Fitting an antibody Fv to a charged surface of dihydrodipicolinate reductase

A site rich in lysine, arginine, asparagine and glutamine poses a chemical problem: these side chains are well solvated, and a binder must compensate for the water it displaces. Our site, on dihydrodipicolinate reductase from Rhodobacterales, mixes such residues with a few nonpolar ones across strands, loops and a helix. All structures and binding changes here are computed, and none has been checked by experiment.

Target sequence: MTRIFFGFAAAIAILTLQTTTASSDDFTRITTKQQYVKLIVGKRWHVGDGYALAKRNGKLTGEFGGKELVGVWAWRNKMWCRTLETHAKDTDCQIISVNGKQMRIVKNQGQGDIQIMTRK

Starting design: VH: QVHLQQSGAELLRPGTSVKMSCKASGYNFTSAMIGWTKQRPGHGLEWIGDIFPSRGTTNYNEKFKGKATLTADKSSSTAYMQFSSLTSEDSAIYYCAREYFDILTRKLTYYWGQGTSVTVSS VL: DIILTQDELSNPVTSGESVSISCRSSKSLYLSPENKDLNWFLQRPGQSPQLLIYLASRRSSGVSDRFSGSGSGTDFTLEISRVKAEDVGVYYCQQIFDDPRTFGGGTKLEIK

Predicted complex (target, then binder):
């Protein structure tokens, strides 16, 4: 049941890909830093019980898995790149799209996992 | 030390193609971006595009889309730029450069190759 | 596309003088005090460009403290104190704020 998170993520990824194909008609890719700052920065973006908050000064804060999220971000090459100081402690560049209250994140330069986050 | 060795000068006819190379050494090739810049005499510097060798992700100046093709070969630590349908306006020096931005420290490093001279003549 | 305008220096510069090189952007490059996406390069005669300043005011590693950058918004300045013969070349500003990345037309520094 709890491994539903992993198996659920795999199954949801398959269903999400189908739903994301339909939803991709509604999502607009963010291609500039100014668009990212205008639409994403300063707002809490949620998935499950966790959230992320990107700040105008390049800091990334939030909470995931009951632990404080700490990192930094930069806009490079039409991608959102971030380095985590907590959790995975890695660097990844991601493709960002938005649809009103939803943000679609495609990890690994657009070739990895898809994550949907919701502004509240 | 970081070094970018570019391929030699090219003398080409209009309507042909050229593929120039940029061989990287002294760092992990997949850890940084390779950018390409055009310099014509009297025209300054013009950005063409860049590539992240790790995944082959490219970003092009719209002016050069369809004209330039950027690729990278991880096994040889070499980036390539191909130009198609050459004209006299493509006569220039072409530079590759390694760009690395450390997001945590916000430090930028930038290393340029020596340039490849391309001359297109009828 | 963002246009960067660099003025010409009116005369060759005397060795030991200070010089200011301007770069004016057609669009504001300001998002925050820490995100000023403007670079300065020097291209010495017969050489590849060399990064001098990034983020408008940070010196690249190994660059002399005689070079300093300032400005925000649309107006940026490169200051060179105690100009030396090795400073001869063309100075380019570059913005990486918007795609496409663009360069200024260059400012040639000559010493008499």
């Amino acid at each position: 049941m709890t491994r539903i998170f992993f198996g659920f993520a795999a199954a949801i990824a398959i269903l999400t890909l189908q739903t994301t194909t339909a939803s991709s008609d509604d999502f607009t890719r963010i291609t500039t830093k100014q668009q990212y700052v205008k639409l994403i920065v300063g707002k809490r973006w949620h998935v499950g019980d966790g959230y992320a908050l990107a700040k105008r000064n390049g800091k990334l804060t939030g909470e995931f898995g009951g632990k404080e999220l700490v990192g930094v971000w930069a806009w490079r090459n039409k991608m959102w790149c971030r380095t985590l100081e907590t959790h995975a402690k890695d660097t990844d560049c991601q493709i960002i799209s938005v649809n009103g209250k939803q943000m679609r994140i495609v990890k690994n330069q657009g070739q990895g996992d898809i994550q949907i986050m919701t502004r509240k | 030390q970081v070094h970018l060795q570019q391929s030699g000068a090219e003398l080409l006819r209009p309507g042909t193609s050229v593929k120039m190379s940029c061989k990287a050494s002294g760092y992990n090739f997949t850890s940084a971006m390779i950018g390409w810049t055009k310099q014509r005499p009297g025209h300054g510097l013009e950005w063409i595009g860049d590539i992240f060798p790790s995944r082959g992700t490219t970003n092009y100046n719209e002016k050069f889309k369809g004209k330039a093709t950027l690729t990278a070969d991880k096994s040889s630590s070499t980036a390539y730029m191909q130009f198609s349908s050459l004209t006299s306006e493509d006569s220039a020096i072409y530079y590759c450069a390694r760009e690395y931005f450390d997001i945590l420290t916000r430090k930028l490093t930038y290393y340029w190759g020596q340039g490849t001279s391309v001359t297109v003549s009828s | 596309d963002i246009i960067l305008t660099q003025d010409e220096l009116s005369n060759p510069v005397t060795s030991g003088e200070s010089v200011s090189i301007s770069c004016r952007s057609s669009k504001s490059l300001y998002l925050s005090p820490e995100n000023k996406d403007l670079n300065w390069f020097l291209q010495r005669p017969g050489q590849s460009p060399q990064l001098l300043i990034y983020l408008a005011s940070r010196r690249s590693s190994g660059v002399s403290d005689r070079f300093s950058g300032s400005g925000s918004g649309t107006d940026f300045t490169l200051e060179i104190s105690r100009v030396k013969a090795e400073d001869v070349g063309v100075y380019y500003c570059q913005q990486i704020f918007d795609d496409p990345r663009t360069f200024g037309g260059g400012t040639k520094l000559e010493i008499k």

Binder residues carry H: for the heavy chain or L: for the light chain, and target residues have no prefix. Numbering is sequential along each chain rather than by an antibody scheme. Each round modifies the incumbent, the best design so far, and its substitutions are kept only if the variant comes out ahead.

Round 1 combines H:R55L in CDR-H2 with L:F97T in CDR-L3, and predicted affinity falls sharply. In the starting design, H:Arg55 lies against Gln109 and hydrogen-bonds to Gln111, while L:Phe97 rests on Gln34 of the helix. The variant cannot be placed reliably. Losing either the polar arginine tip or the broad ring could be responsible.

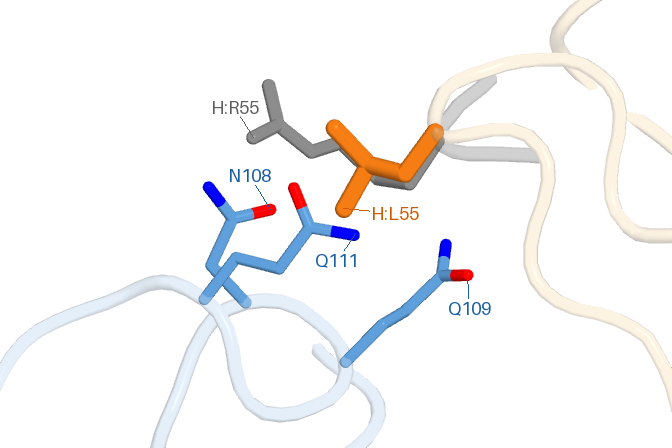
H:R55L is overlaid on the earlier pose near Asn108, Gln109 and Gln111, with the old side chain gray, the new one orange and target residues blue. Throughout, dashed lines are the polar contacts of just the one model drawn; the description keeps to bonds found in a majority of the models.

In round 2, H:I103V with L:E34D comes out behind in the prediction. In CDR-H3, valine keeps isoleucine's contacts with Val72, Trp73, Cys81 and Arg82 but trades Ala74 for Thr83. Either acid at L:34 only grazes Asn57, so poorer filling of the strand surface by valine is a plausible cause.

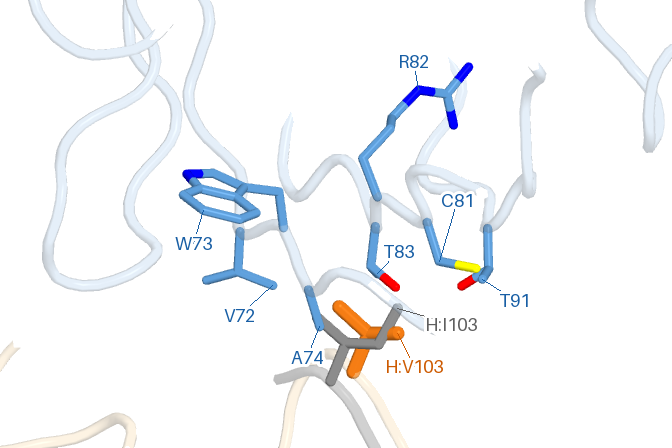
H:I103V is shown among Val72, Trp73, Ala74, Cys81, Arg82 and Thr83.

Round 3 makes H:F101L and H:I103L, which together are predicted to strengthen binding. H:Leu101 stays against Arg76 and gives up Ala74. H:Leu103 leaves Val72 and Trp73 and now covers Ala74, Cys81, Arg82 and Thr83. Elsewhere, H:Arg55 moves a hydrogen bond from Gln111 to Asn108. The leucines may fit the strands better, though their effects cannot be separated. This variant becomes the incumbent.

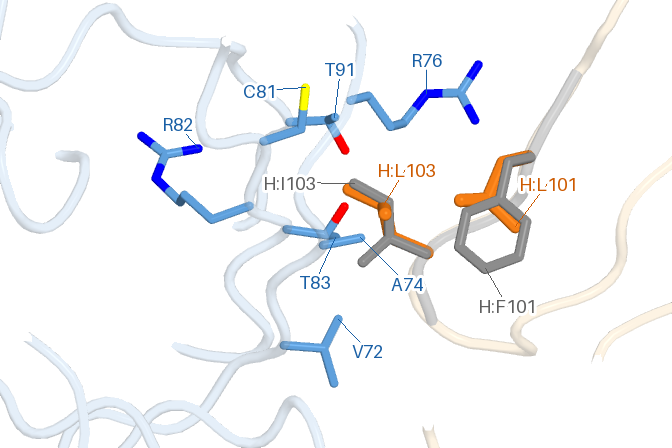
H:F101L and H:I103L appear with Ala74, Arg76, Cys81, Arg82 and Thr83.

With H:R55N and the reversion H:L101F in round 4, predicted affinity falls. The shorter H:Asn55 hydrogen-bonds to Gln109 but no longer reaches Asn108, and H:Ser54 loses its own bond to Gln109. Phenylalanine meets Arg76 as leucine does, so the contacts point tentatively to the disturbed CDR-H2 network.

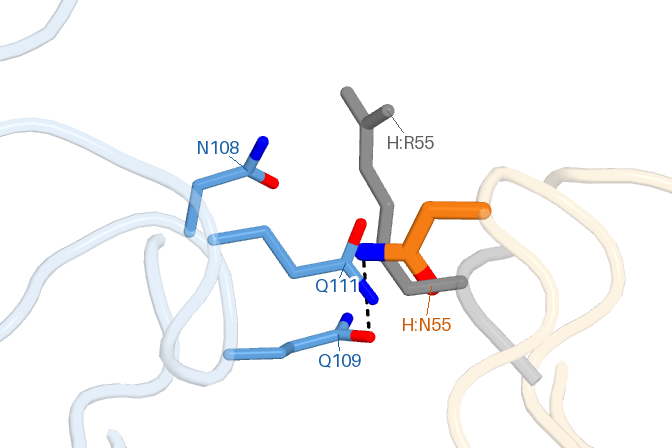
H:R55N is shown beside Asn108, Gln109 and Gln111.

Round 5 pairs H:T58I with H:L104S and comes out far behind in the prediction. H:Leu104 in CDR-H3 covers Val72, Thr83 and Glu85, whereas serine only skims the first two. H:Thr58 has just a marginal contact with Asn77 to lose, which makes the uncovered patch the likelier cost.

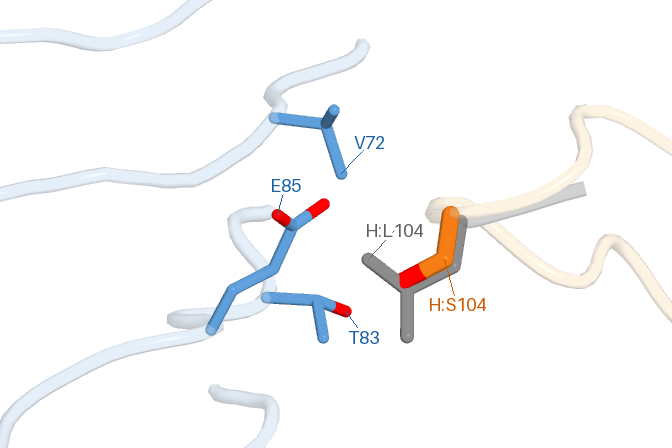
H:L104S is drawn with Val72, Thr83 and Glu85.

H:L101E and H:R106I, in round 6, are predicted to weaken binding greatly. H:Glu101 forms a salt bridge with Arg76, as does L:Asp37, but H:Glu99 loses its existing one. H:Ile106 also cannot replace the hydrogen bond from H:Arg106 to the Trp73 backbone. A new charge pair has to be weighed against what disappears around it.

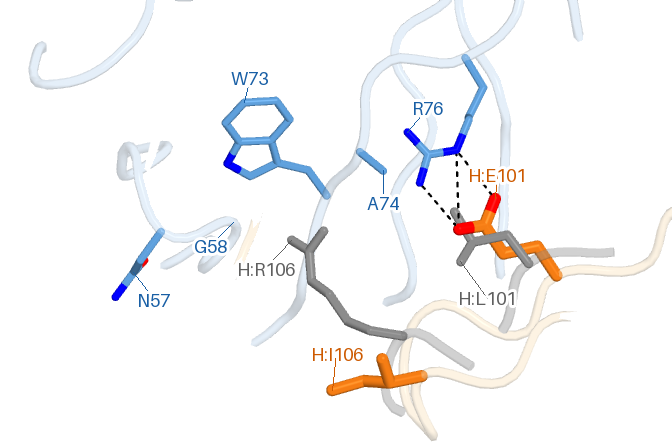
H:L101E and H:R106I appear near Trp73, Ala74 and Arg76.

Round 7 puts H:L101I and H:R106Y at the same positions, and predicted affinity drops steeply. The incumbent's contacts here are with Arg76 and the Trp73 backbone, but the variant's placement is too uncertain to follow them. Removal of H:Arg106 is common to both rounds, which suggests that it matters.

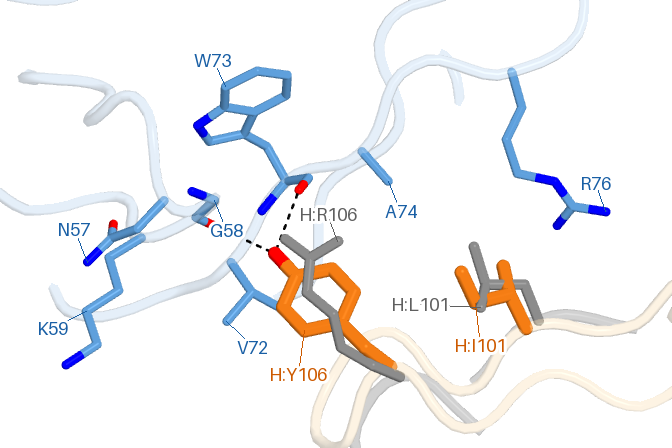
H:L101I and H:R106Y are shown with Val72, Trp73, Ala74 and Arg76.

In round 8, H:D50T with L:D37Q lands far behind in the prediction. H:Asp50 in CDR-H2 hydrogen-bonds to Asn77, and L:Asp37 in CDR-L1 pairs with Lys33. No dependable complex emerges for the variant, but removing two negative charges plausibly suits this basic site poorly.

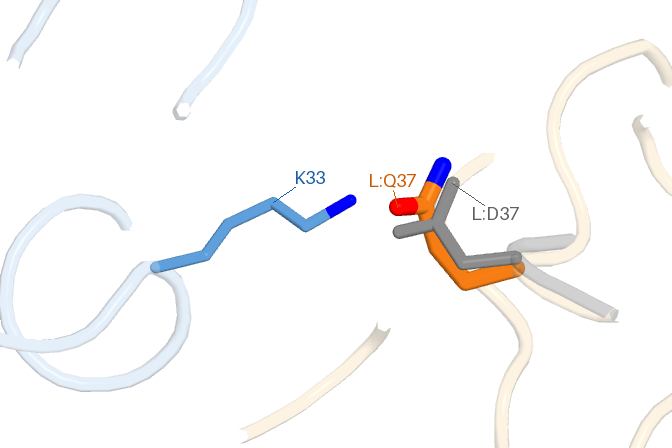
L:D37Q is overlaid on the earlier pose beside Lys33.

Round 9 introduces H:F52H and L:F97L, with a large fall in predicted affinity. H:Phe52 spans Asn77, Met79 and Gln109, and L:Phe97 covers Gln34. Histidine is more polar and leucine lacks a flat face, although without a trustworthy model these remain possible reasons only.

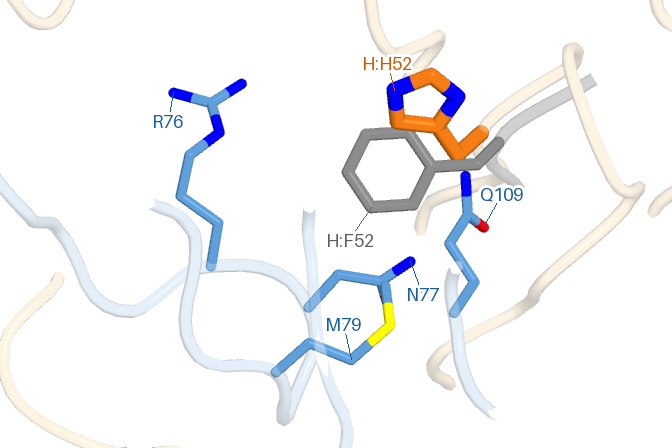
H:F52H is drawn among Arg76, Asn77, Met79 and Gln109.

For round 10, H:L104Y and L:L31E are predicted to weaken binding substantially. Tyrosine gains a hydrogen bond to Glu85 but gives up Thr83. In CDR-L1, L:Glu31 keeps leucine's contacts with Lys33 and Arg56 but loses Val37, and it forms no salt bridge. The exchange of nonpolar contact for polar groups may not repay the cost of shedding their water.

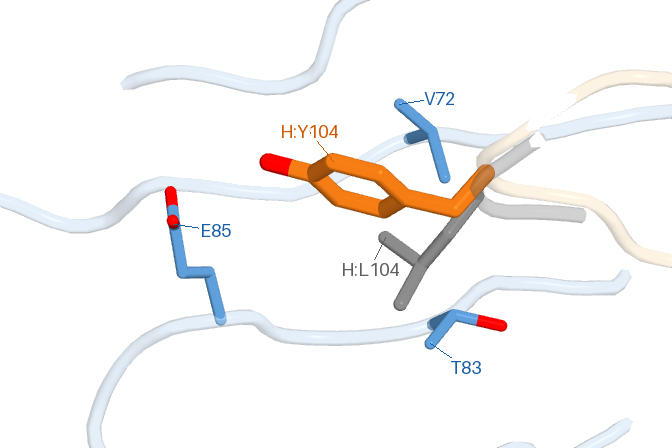
H:L104Y appears beside Val72, Thr83 and Glu85.

Round 11, H:F52D with H:T57S, comes out far behind in the prediction. Both original residues touch Met79 and Gln109, and the variant has no well-defined binding position. Aspartate is probably a poor stand-in for a ring lying against methionine, and serine removes further nonpolar surface.

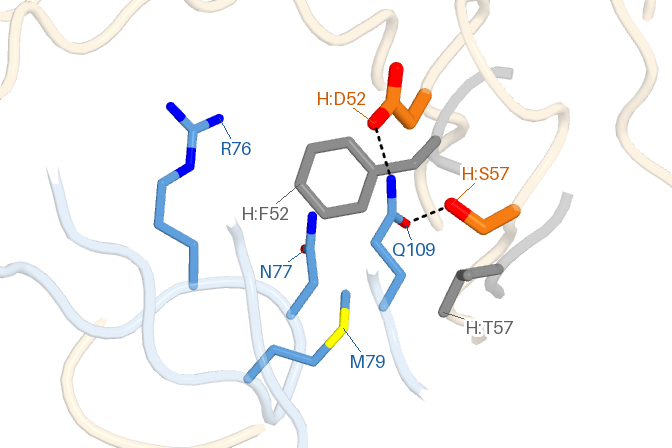
H:F52D and H:T57S are shown with Arg76, Asn77, Met79 and Gln109.

When round 12 makes H:D50Q and H:N59L, predicted affinity falls markedly. H:Gln50 still hydrogen-bonds to Asn77 but carries no charge. H:Leu59 touches Asn77 and Lys78 without the hydrogen bonds that asparagine makes to both. Mere contact seems insufficient on this polar loop.

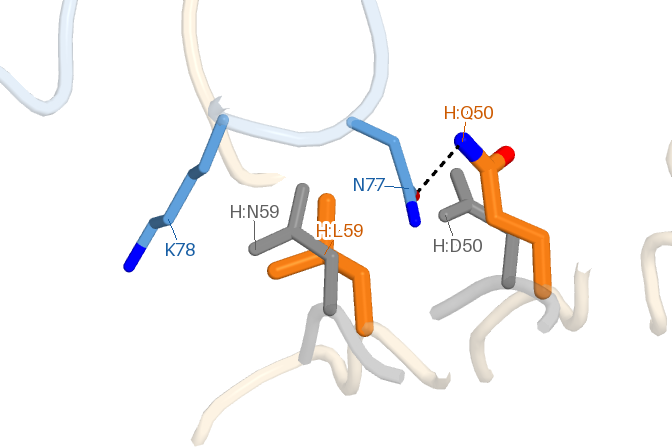
H:D50Q and H:N59L are drawn beside Asn77 and Lys78.

Round 13 brings H:T57G and H:L104R, and predicted affinity rises. Glycine surrenders threonine's contacts with Met79 and Gln109, while H:Asp50 gains a backbone hydrogen bond with Asn77 and H:Asn59 loses its hydrogen bonds. H:Arg104 leaves Val72 and Glu85, keeps Thr83 and bonds to the Leu84 backbone. Arginine's reach, a resettled CDR-H2, or both may explain the gain. Both substitutions enter the incumbent.

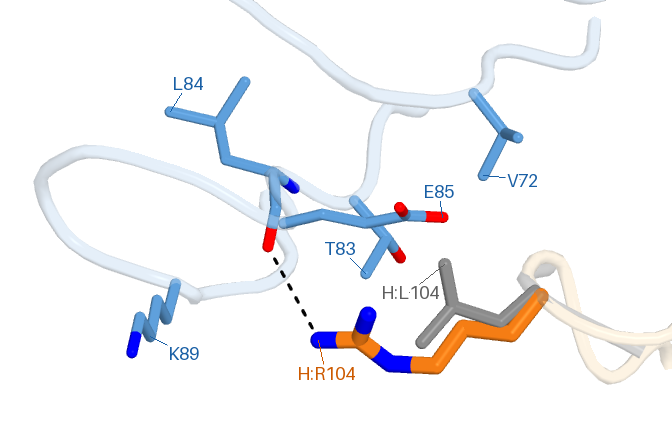
H:L104R is shown with Val72, Thr83, Leu84 and Glu85.

In round 14, H:M33V and the reversion H:R104L are predicted to weaken binding greatly. H:Met33 in CDR-H1 rests on Asn77, which the shorter valine hardly reaches. H:Leu104 recovers Val72 and Glu85 but forfeits the Leu84 bond, and H:Asp50 loses its backbone bond with Asn77. This fits a benefit from arginine, though valine may share the blame.

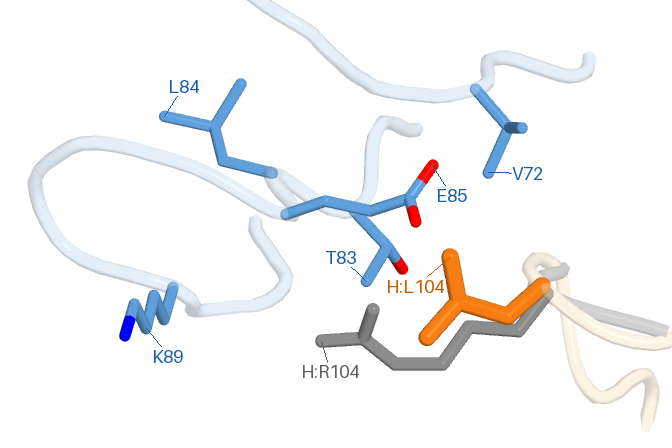
H:R104L appears with Val72, Thr83, Leu84 and Glu85.

Round 15 combines H:N59Y with L:F97S and trails far behind in the prediction. H:Asn59 sits against Asn77 and Lys78, and L:Phe97 meets Gln34 through both packing and a backbone hydrogen bond. The variant's contacts cannot be read with confidence. Tyrosine may crowd the loop, and every pairing that replaces L:Phe97 has fared poorly.

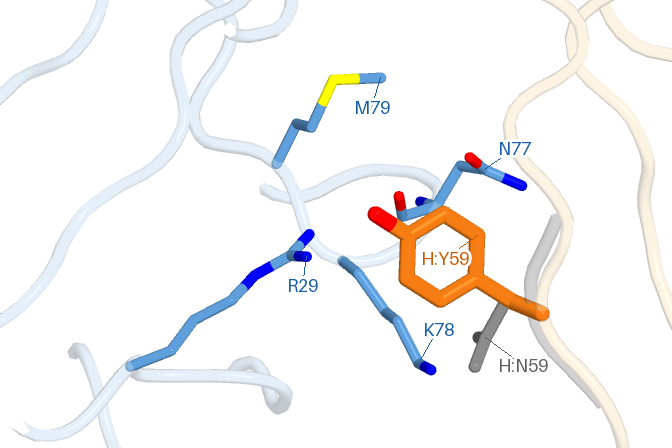
H:N59Y is overlaid on the earlier pose near Asn77, Lys78 and Met79.

H:M33L and L:N35I, in round 16, come out ahead in the prediction. H:Leu33 adds Arg76 to methionine's contact with Asn77. In CDR-L1, L:Ile35 lies against Asn57, replacing hydrogen bonds to the backbones of Arg56 and Asn57. H:Phe52 shifts toward Cys93 and Gln109, and H:Arg104 reaches Glu85. Improved packing may outweigh the lost bonds, and the pair is carried forward.

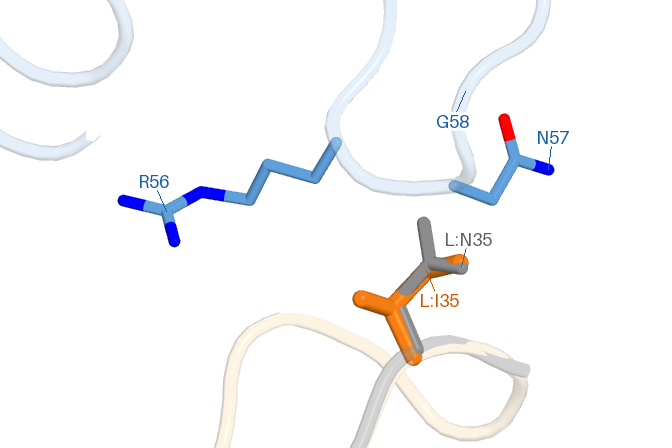
L:N35I is drawn beside Arg56, Asn57 and Gly58.

Round 17 makes H:L33E and H:R106V, and predicted affinity falls a long way. Glutamate puts a charge where leucine meets Arg76 and Asn77, and valine's side chain cannot donate a hydrogen bond to Trp73. No reliable structure distinguishes these effects, but the result agrees with the other losses of H:Arg106.

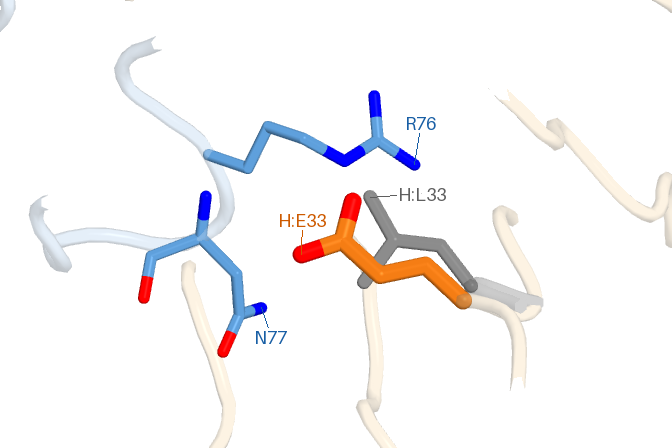
H:L33E is overlaid on the earlier pose near Arg76 and Asn77.

The best design is therefore that of round 16, far ahead of the start in the prediction and with a confidently modelled interface. It carries H:M33L, H:T57G, H:F101L, H:I103L, H:L104R and L:N35I.

Final design: VH: QVHLQQSGAELLRPGTSVKMSCKASGYNFTSALIGWTKQRPGHGLEWIGDIFPSRGGTNYNEKFKGKATLTADKSSSTAYMQFSSLTSEDSAIYYCAREYLDLRTRKLTYYWGQGTSVTVSS VL: DIILTQDELSNPVTSGESVSISCRSSKSLYLSPEIKDLNWFLQRPGQSPQLLIYLASRRSSGVSDRFSGSGSGTDFTLEISRVKAEDVGVYYCQQIFDDPRTFGGGTKLEIK

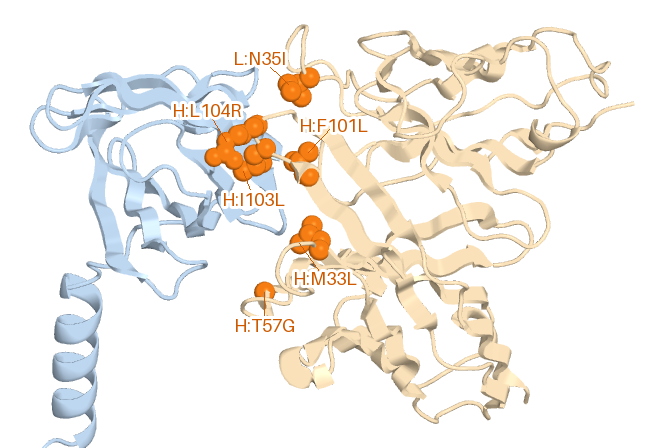
The final complex shows the target in pale blue, the binder in pale orange and the side chains that differ from the start as orange spheres.

Because substitutions came in pairs, preferences at single positions are inferences. Along the strands, the predictions favor leucines at H:33 and H:101 against Arg76, whose charge H:Glu99 answers, and leucine at H:103 over Trp73, Cys81 and Arg82. They favor long hydrogen-bond donors around these: H:Arg55 at Asn108, H:Arg106 at the Trp73 backbone, and H:Arg104, which forms a salt bridge with Glu85 in the final model.

The predictions also favor keeping phenylalanine at H:52 against Met79 and at L:97 against Gln34, aspartate at H:50 for Asn77 and at L:37 for Lys33, asparagine at H:59, and aliphatic side chains at L:31 and L:35. They disfavor shrinking the main packing residues, neutralizing those aspartates or removing the arginines. Although the site is basic, they also weigh against adding acids where nonpolar side chains already make contact.